# A nanobody against a transglycosylase SLT domain

## The starting interface

The starting design is a nanobody (VHH) that sets its three CDR loops and part of its framework against a transglycosylase SLT domain-containing protein from Betaproteobacteria. Every structure here is computed, and every effect on binding is a model's judgment of the interface, not a measurement. Numbering runs sequentially along each chain and follows no antibody scheme.

Target sequence: MTLTHMLGVPAVGAASIYPPVPPAYRNAARRHGVPAALLYAVALQESVLQLRGQRLPYPWTLNVEGRAERHPTYGAAVERLSALLDRSVRRVDCGALQVCWKYHAGKLGTPVLALNPWRNIDVGAAVLRERHDETPDWFVAAGRYHAPSNPERAERYARRVFARLARIRHV

Starting design: QVQLQESGGGLVQAGGSLRLSCAASGSISSSSAMGWYRQAPGKQREFVAISVRRFTEYAGSVKGRFTISRDNAKNTVYLQMNSLEPEDTAVYYCNVFQDLGNYWGQGTQVTVSA

CDR1 and CDR2 lie along the target helix that runs from Tyr74 through Ser82, where the binder's Arg53 and Arg54 form salt bridges with target Glu79. CDR2 also reaches target Thr110, Val112 and Leu113. CDR3 covers a largely nonpolar surface that includes target Leu51, Trp60, Pro117 and Trp118. Each step mutates the best design so far, called the parent.

## CDR1 and the head of the helix

Step 1 puts alanine in place of Ser31, leucine in place of Ile50 and glutamate in place of Phe97. Relative to the parent, the predicted interaction is far weaker, and the variant is dropped. The model cannot place it reliably, so its contacts are unknown. Phe97 normally rests on target Trp60 and Pro117, a plausibly poor home for a charge, but no single mutation can be blamed.

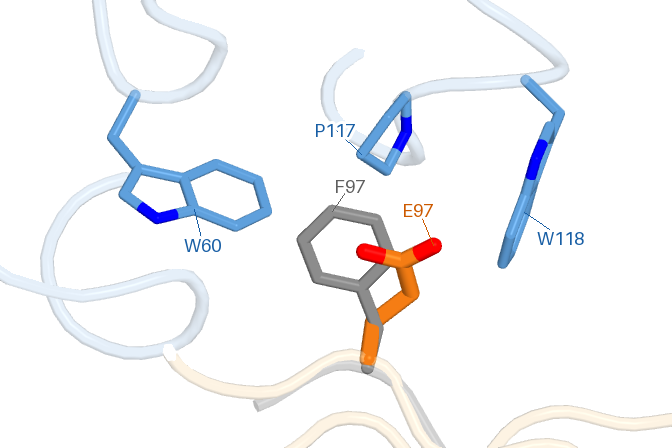
Glutamate in place of Phe97, laid onto the parent's pose near target Trp60, Pro117 and Trp118, with the old side chain gray, the new one orange and target residues blue. In every panel, a dashed line is a polar contact in that particular model; the discussion ignores those that don't recur across predictions.

Step 2 puts glycine in place of both Ser31 and Ala33. Taken together, they appear to favor predicted binding, and the variant becomes the parent. Position 31 leaves target Thr73 but keeps its backbone hydrogen bond with target Gly75, while position 33 now only grazes target Tyr74. Lost packing does not explain a gain; perhaps the glycines let the loop settle more comfortably.

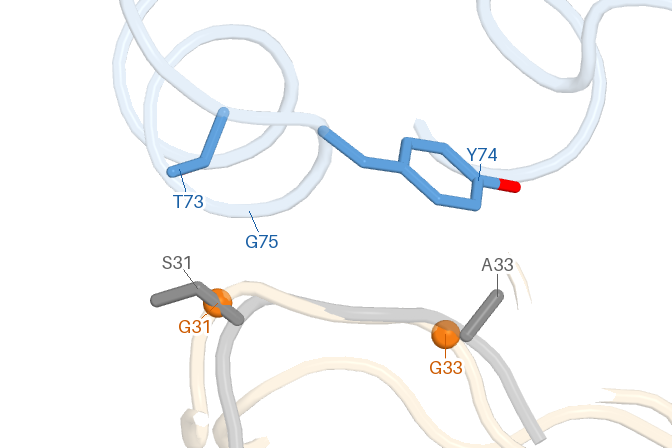
Glycines in place of Ser31 and Ala33, with target Thr73, Tyr74 and Gly75.

Step 3 puts arginine in place of the binder's Gly31: a probable large impairment in the model, so glycine stays. The arginine packs against target Thr73 and preserves the bond with Gly75. These contacts do not account for the loss, though its length or positive charge may suit the site badly.

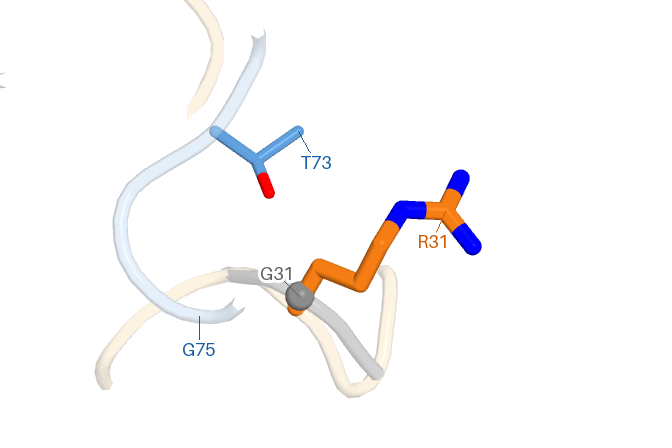
Arginine in place of Gly31, with target Thr73 and Gly75.

## The loops flanking target Tyr74

Step 4 grafts on histidine in place of Val52, lysine in place of Arg54 and isoleucine in place of Phe97. This greatly loosens the predicted grip, and the parent stands. Histidine trades valine's nonpolar contacts with target Tyr74 and Val112 for Gly75, and lysine touches Glu79 without a salt bridge. Isoleucine exchanges target Pro117 for Trp60, Tyr74 and Asn116. CDR3 gains hydrogen bonds, but CDR1 loses its bond with target Gly75, suggesting a shifted fit.

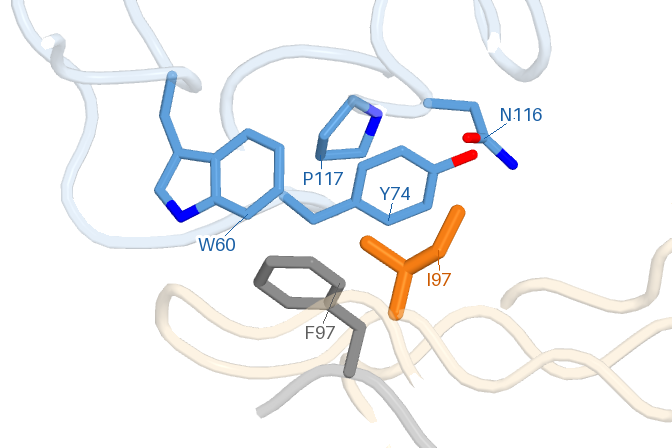
Isoleucine in place of Phe97, with target Trp60, Tyr74, Asn116 and Pro117.

Step 5 puts tyrosine in place of both Arg54 and Phe55, and lysine in place of Phe97. Against the parent, the computed interaction is much weaker, and the variant is discarded. No dependable pose emerges. Tyrosine cannot supply the salt bridge to target Glu79, and lysine brings charge to a position beside target Pro117; either could contribute.

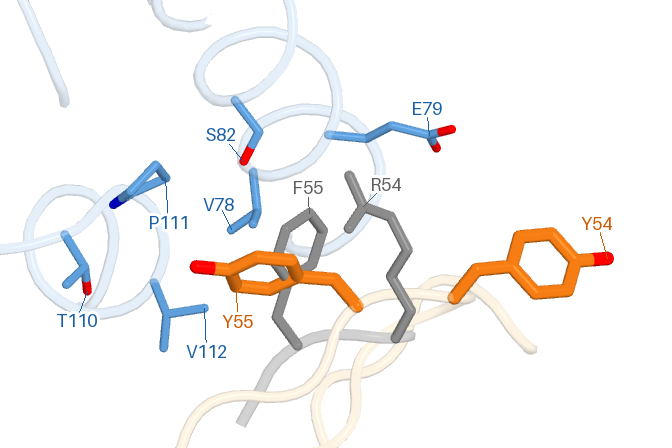
Tyrosines in place of Arg54 and Phe55, with target Val78, Glu79, Ser82 and Val112.

Step 6 puts aspartate in place of Gly31. On its own, it appears to favor modelled binding, and it joins the parent. Aspartate rests on target Thr73 and retains the backbone bond with Gly75. Arginine makes the same contacts, so size or charge probably separates them. A short acidic side chain often suits the partial positive charge at the start of a helix.

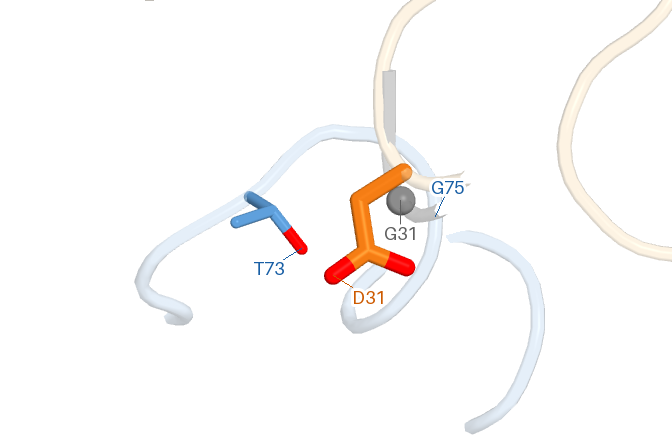
Aspartate in place of Gly31, with target Thr73 and Gly75.

Step 7 puts glutamate in place of Arg53, tryptophan in place of Phe55 and tyrosine in place of Phe97: a probable severe impairment of predicted binding, and none is kept. Arg53 lies across target Gly75 and Ala76 and pairs with Glu79, whereas glutamate only brushes Gly75. Tryptophan loses target Ser82, and tyrosine loses Trp118. Repulsion between the glutamates is a reasonable suspect, though it is not isolated.

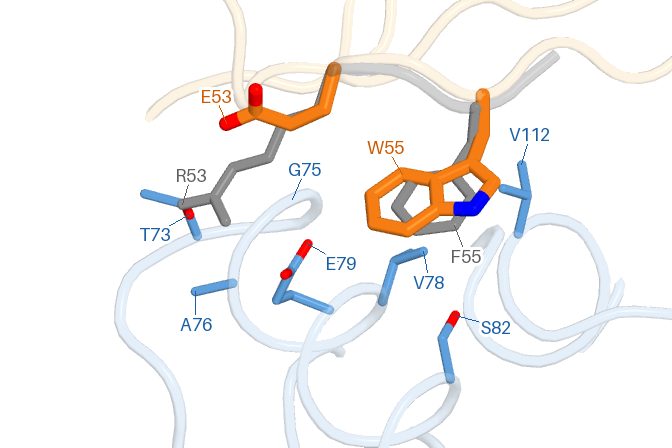
Glutamate in place of Arg53 and tryptophan in place of Phe55, with target Gly75, Ala76, Val78, Glu79 and Ser82.

## CDR3 and the base of CDR2

Step 8 grafts on glycine in place of Asp99, leaving the predicted grip essentially unchanged. The parent keeps its aspartate. That residue has no lasting contact with the target, and glycine only skims target Trp60, so the side chain seems to contribute little.

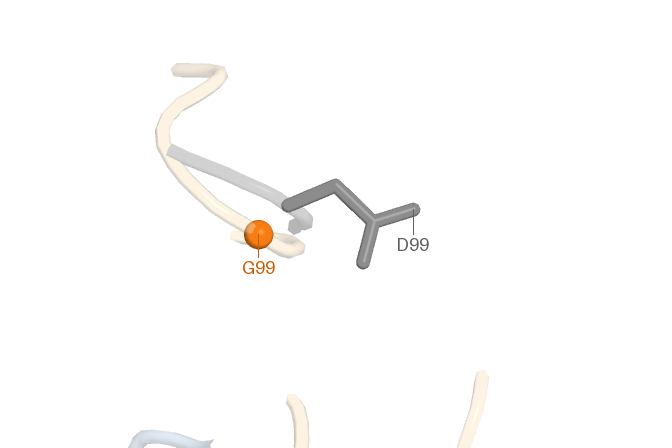
Glycine in place of Asp99, with no target residue near enough to draw.

Step 9 puts phenylalanine in place of Ile50 and arginine in place of Asn102. Relative to the parent, the modelled interaction is neither clearly stronger nor weaker, and neither mutation is retained. The ring keeps target Tyr74 and adds Val112, while arginine lies on Trp118 as asparagine does. Elsewhere, gains and losses may cancel: the binder's Phe97 reaches target Tyr74, but its Leu100 leaves target Leu51 and Tyr58.

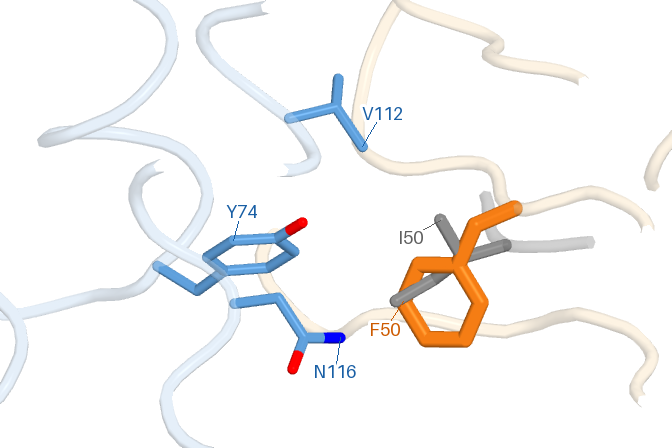
Phenylalanine in place of Ile50, with target Tyr74, Val112 and Asn116.

## CDR2 along target Val78 and Glu79

Step 10 puts valine in place of Arg53 and asparagine in place of Arg54. As a pair, they appear to disfavor predicted binding and are set aside. Valine still touches target Gly75 and Glu79, but asparagine finds no steady partner. Both salt bridges vanish, which suggests that Glu79 needs opposite charge as well as cover.

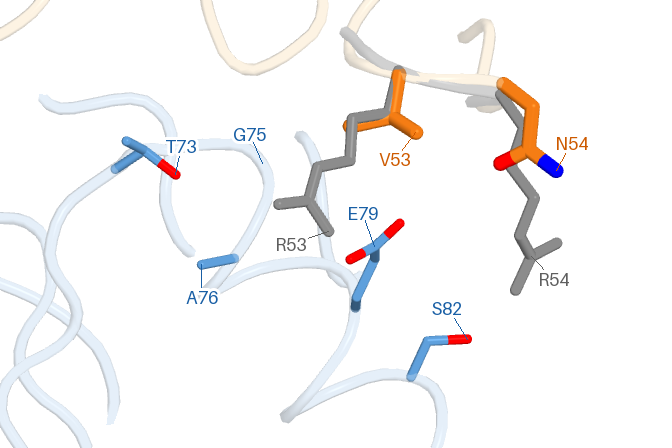
Valine in place of Arg53 and asparagine in place of Arg54, with target Gly75, Ala76 and Glu79.

Step 11 puts asparagine in place of Asp31, aspartate in place of Arg53 and glycine in place of Phe97: a probable heavy impairment by computation, so the parent remains. The pose is too uncertain to read. An acid again replaces a partner of target Glu79, and the ring that covers target Trp60, Pro117 and Trp118 is gone, but their shares cannot be separated.

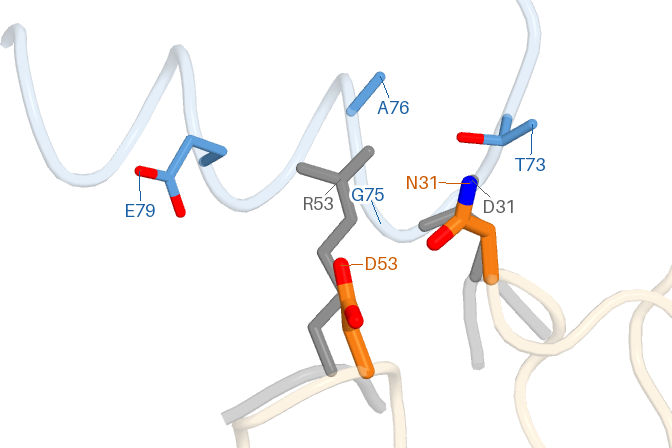
Asparagine in place of Asp31 and aspartate in place of Arg53, with target Thr73, Gly75, Ala76 and Glu79.

Step 12 grafts on tyrosine in place of Val52 and histidine in place of Phe55. The predicted grip loosens sharply, and the variant is dropped. Again the model finds no trustworthy placement. Tyrosine, like histidine before it, may be too large for valine's space by target Tyr74 and Val112, while histidine at 55 offers a more polar ring to target Val78.

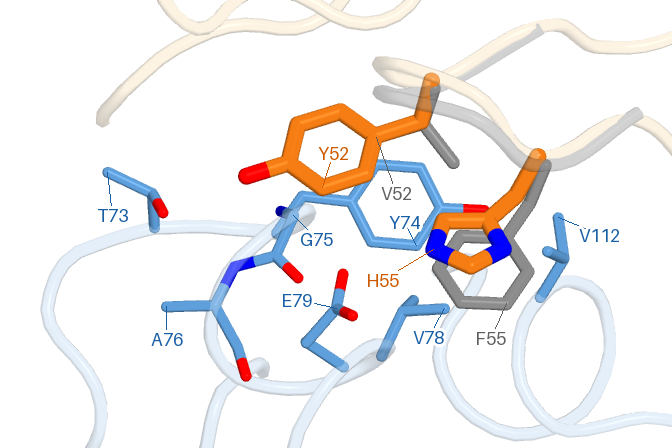
Tyrosine in place of Val52 and histidine in place of Phe55, laid onto the parent's pose near target Tyr74, Val78, Glu79 and Val112.

Step 13 puts lysine in place of Arg54 and leucine in place of Phe55. Compared with the parent, the expected interaction is far weaker, and neither is kept. Despite its charge, lysine fails to hold target Glu79, and leucine only skims the target's Val78, Ser82 and Val112, which phenylalanine covers. Even these conservative mutations seem to lack the necessary reach or shape.

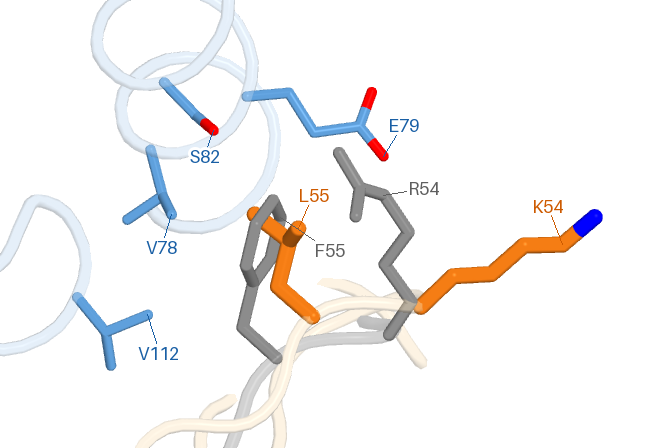
Lysine in place of Arg54 and leucine in place of Phe55, with target Val78, Glu79, Ser82 and Val112.

## Around target Pro117 and Trp118

Step 14 puts glycine in place of both Asp31 and Asp99, and isoleucine in place of Asn102. Together they appear to favor predicted binding, and all three enter the parent. Gly31 gives up target Thr73 but forms backbone hydrogen bonds with both Tyr74 and Gly75. Gly99 bonds through its backbone to target Trp60, and Ile102 moves from target Trp118 to Pro117, a good nonpolar match. The binder's Tyr37 now meets Trp118, and its Phe97 reaches target Tyr74 and Asn116. Neither glycine outdoes aspartate in the earlier single comparisons, so the gain may come from isoleucine or from the combination.

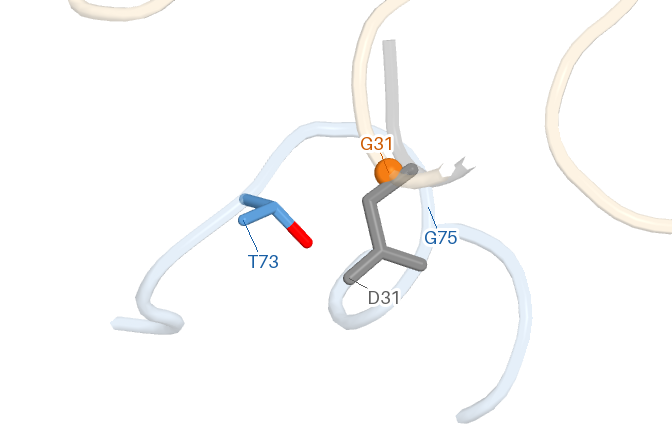
Glycine in place of Asp31, with target Thr73 and Gly75.

Step 15 puts leucine in place of Ile50, tyrosine in place of Phe55 and isoleucine in place of Phe97: a probable impairment in the model, and the parent holds. Leucine adds target Val112 and Asn116, tyrosine keeps phenylalanine's partners, and isoleucine trades target Trp118 for Trp60. However, the binder's Arg54 loses its salt bridge and Gly31 its bond with target Tyr74, which may outweigh the added packing.

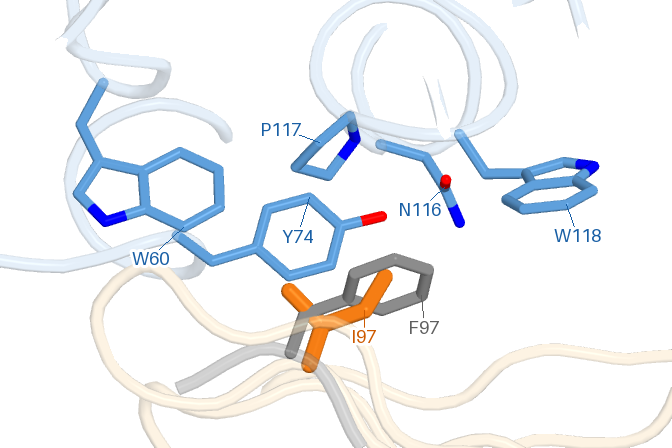
Isoleucine in place of Phe97, with target Trp60, Tyr74, Asn116, Pro117 and Trp118.

Step 16 grafts on tryptophan in place of Phe97, leaving the computed grip about the same, so phenylalanine stays. Both rings pack against target Tyr74, Asn116, Pro117 and Trp118. Some packing is gained nearby, but hydrogen bonds from the binder's Gly31 and Tyr37 are lost. The larger ring seems to fit without adding anything overall.

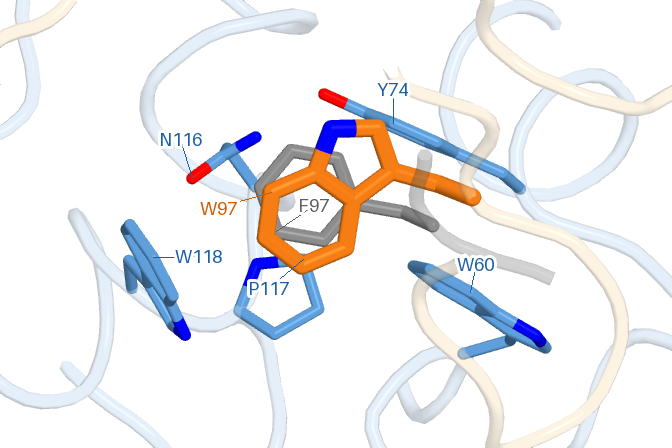
Tryptophan in place of Phe97, with target Tyr74, Asn116, Pro117 and Trp118.

## The assembled interface

The best design comes from step 14 and differs from the start by Gly31, Gly33, Gly99 and Ile102. Its predicted binding is far better than the starting design's, and its interface is modelled with confidence.

Final design: QVQLQESGGGLVQAGGSLRLSCAASGSISSGSGMGWYRQAPGKQREFVAISVRRFTEYAGSVKGRFTISRDNAKNTVYLQMNSLEPEDTAVYYCNVFQGLGIYWGQGTQVTVSA

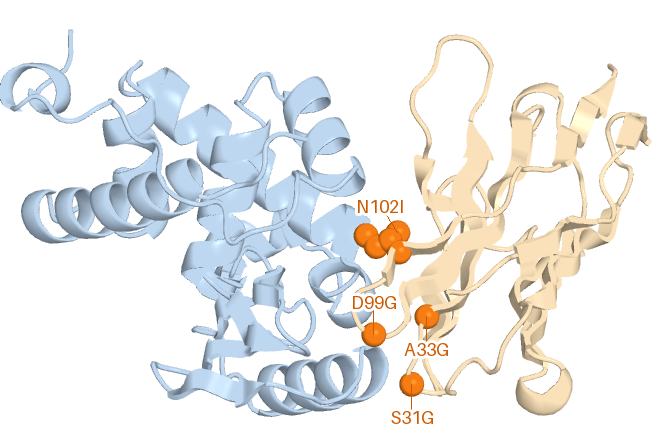
The whole final complex, with the target pale blue, the binder pale orange and side chains that differ from the start as orange spheres.

## What the target wants

Along the target helix, the predictions favor arginines at binder positions 53 and 54 facing Glu79, phenylalanine at 55 over Val78 and Val112, and compact valine at 52 against Tyr74. CDR1 does best with a short side chain or none, its backbone bonded to target Gly75.

Around target Pro117 and Trp118, they favor phenylalanine or tryptophan at 97, with the pairing of Gly99 and Ile102 nearby. The binder's Glu57, Leu100 and framework aromatics complete the modelled interface but are untested.

The predictions argue against arginine at 31. More tentatively, because these mutations arrive in groups, they disfavor rings at 52, acids at 53, lysine at 54, substitutes for Phe55, and charge or glycine at 97. Added contacts alone are a poor guide: the favored designs keep both the salt bridges and the backbone bonding to the helix.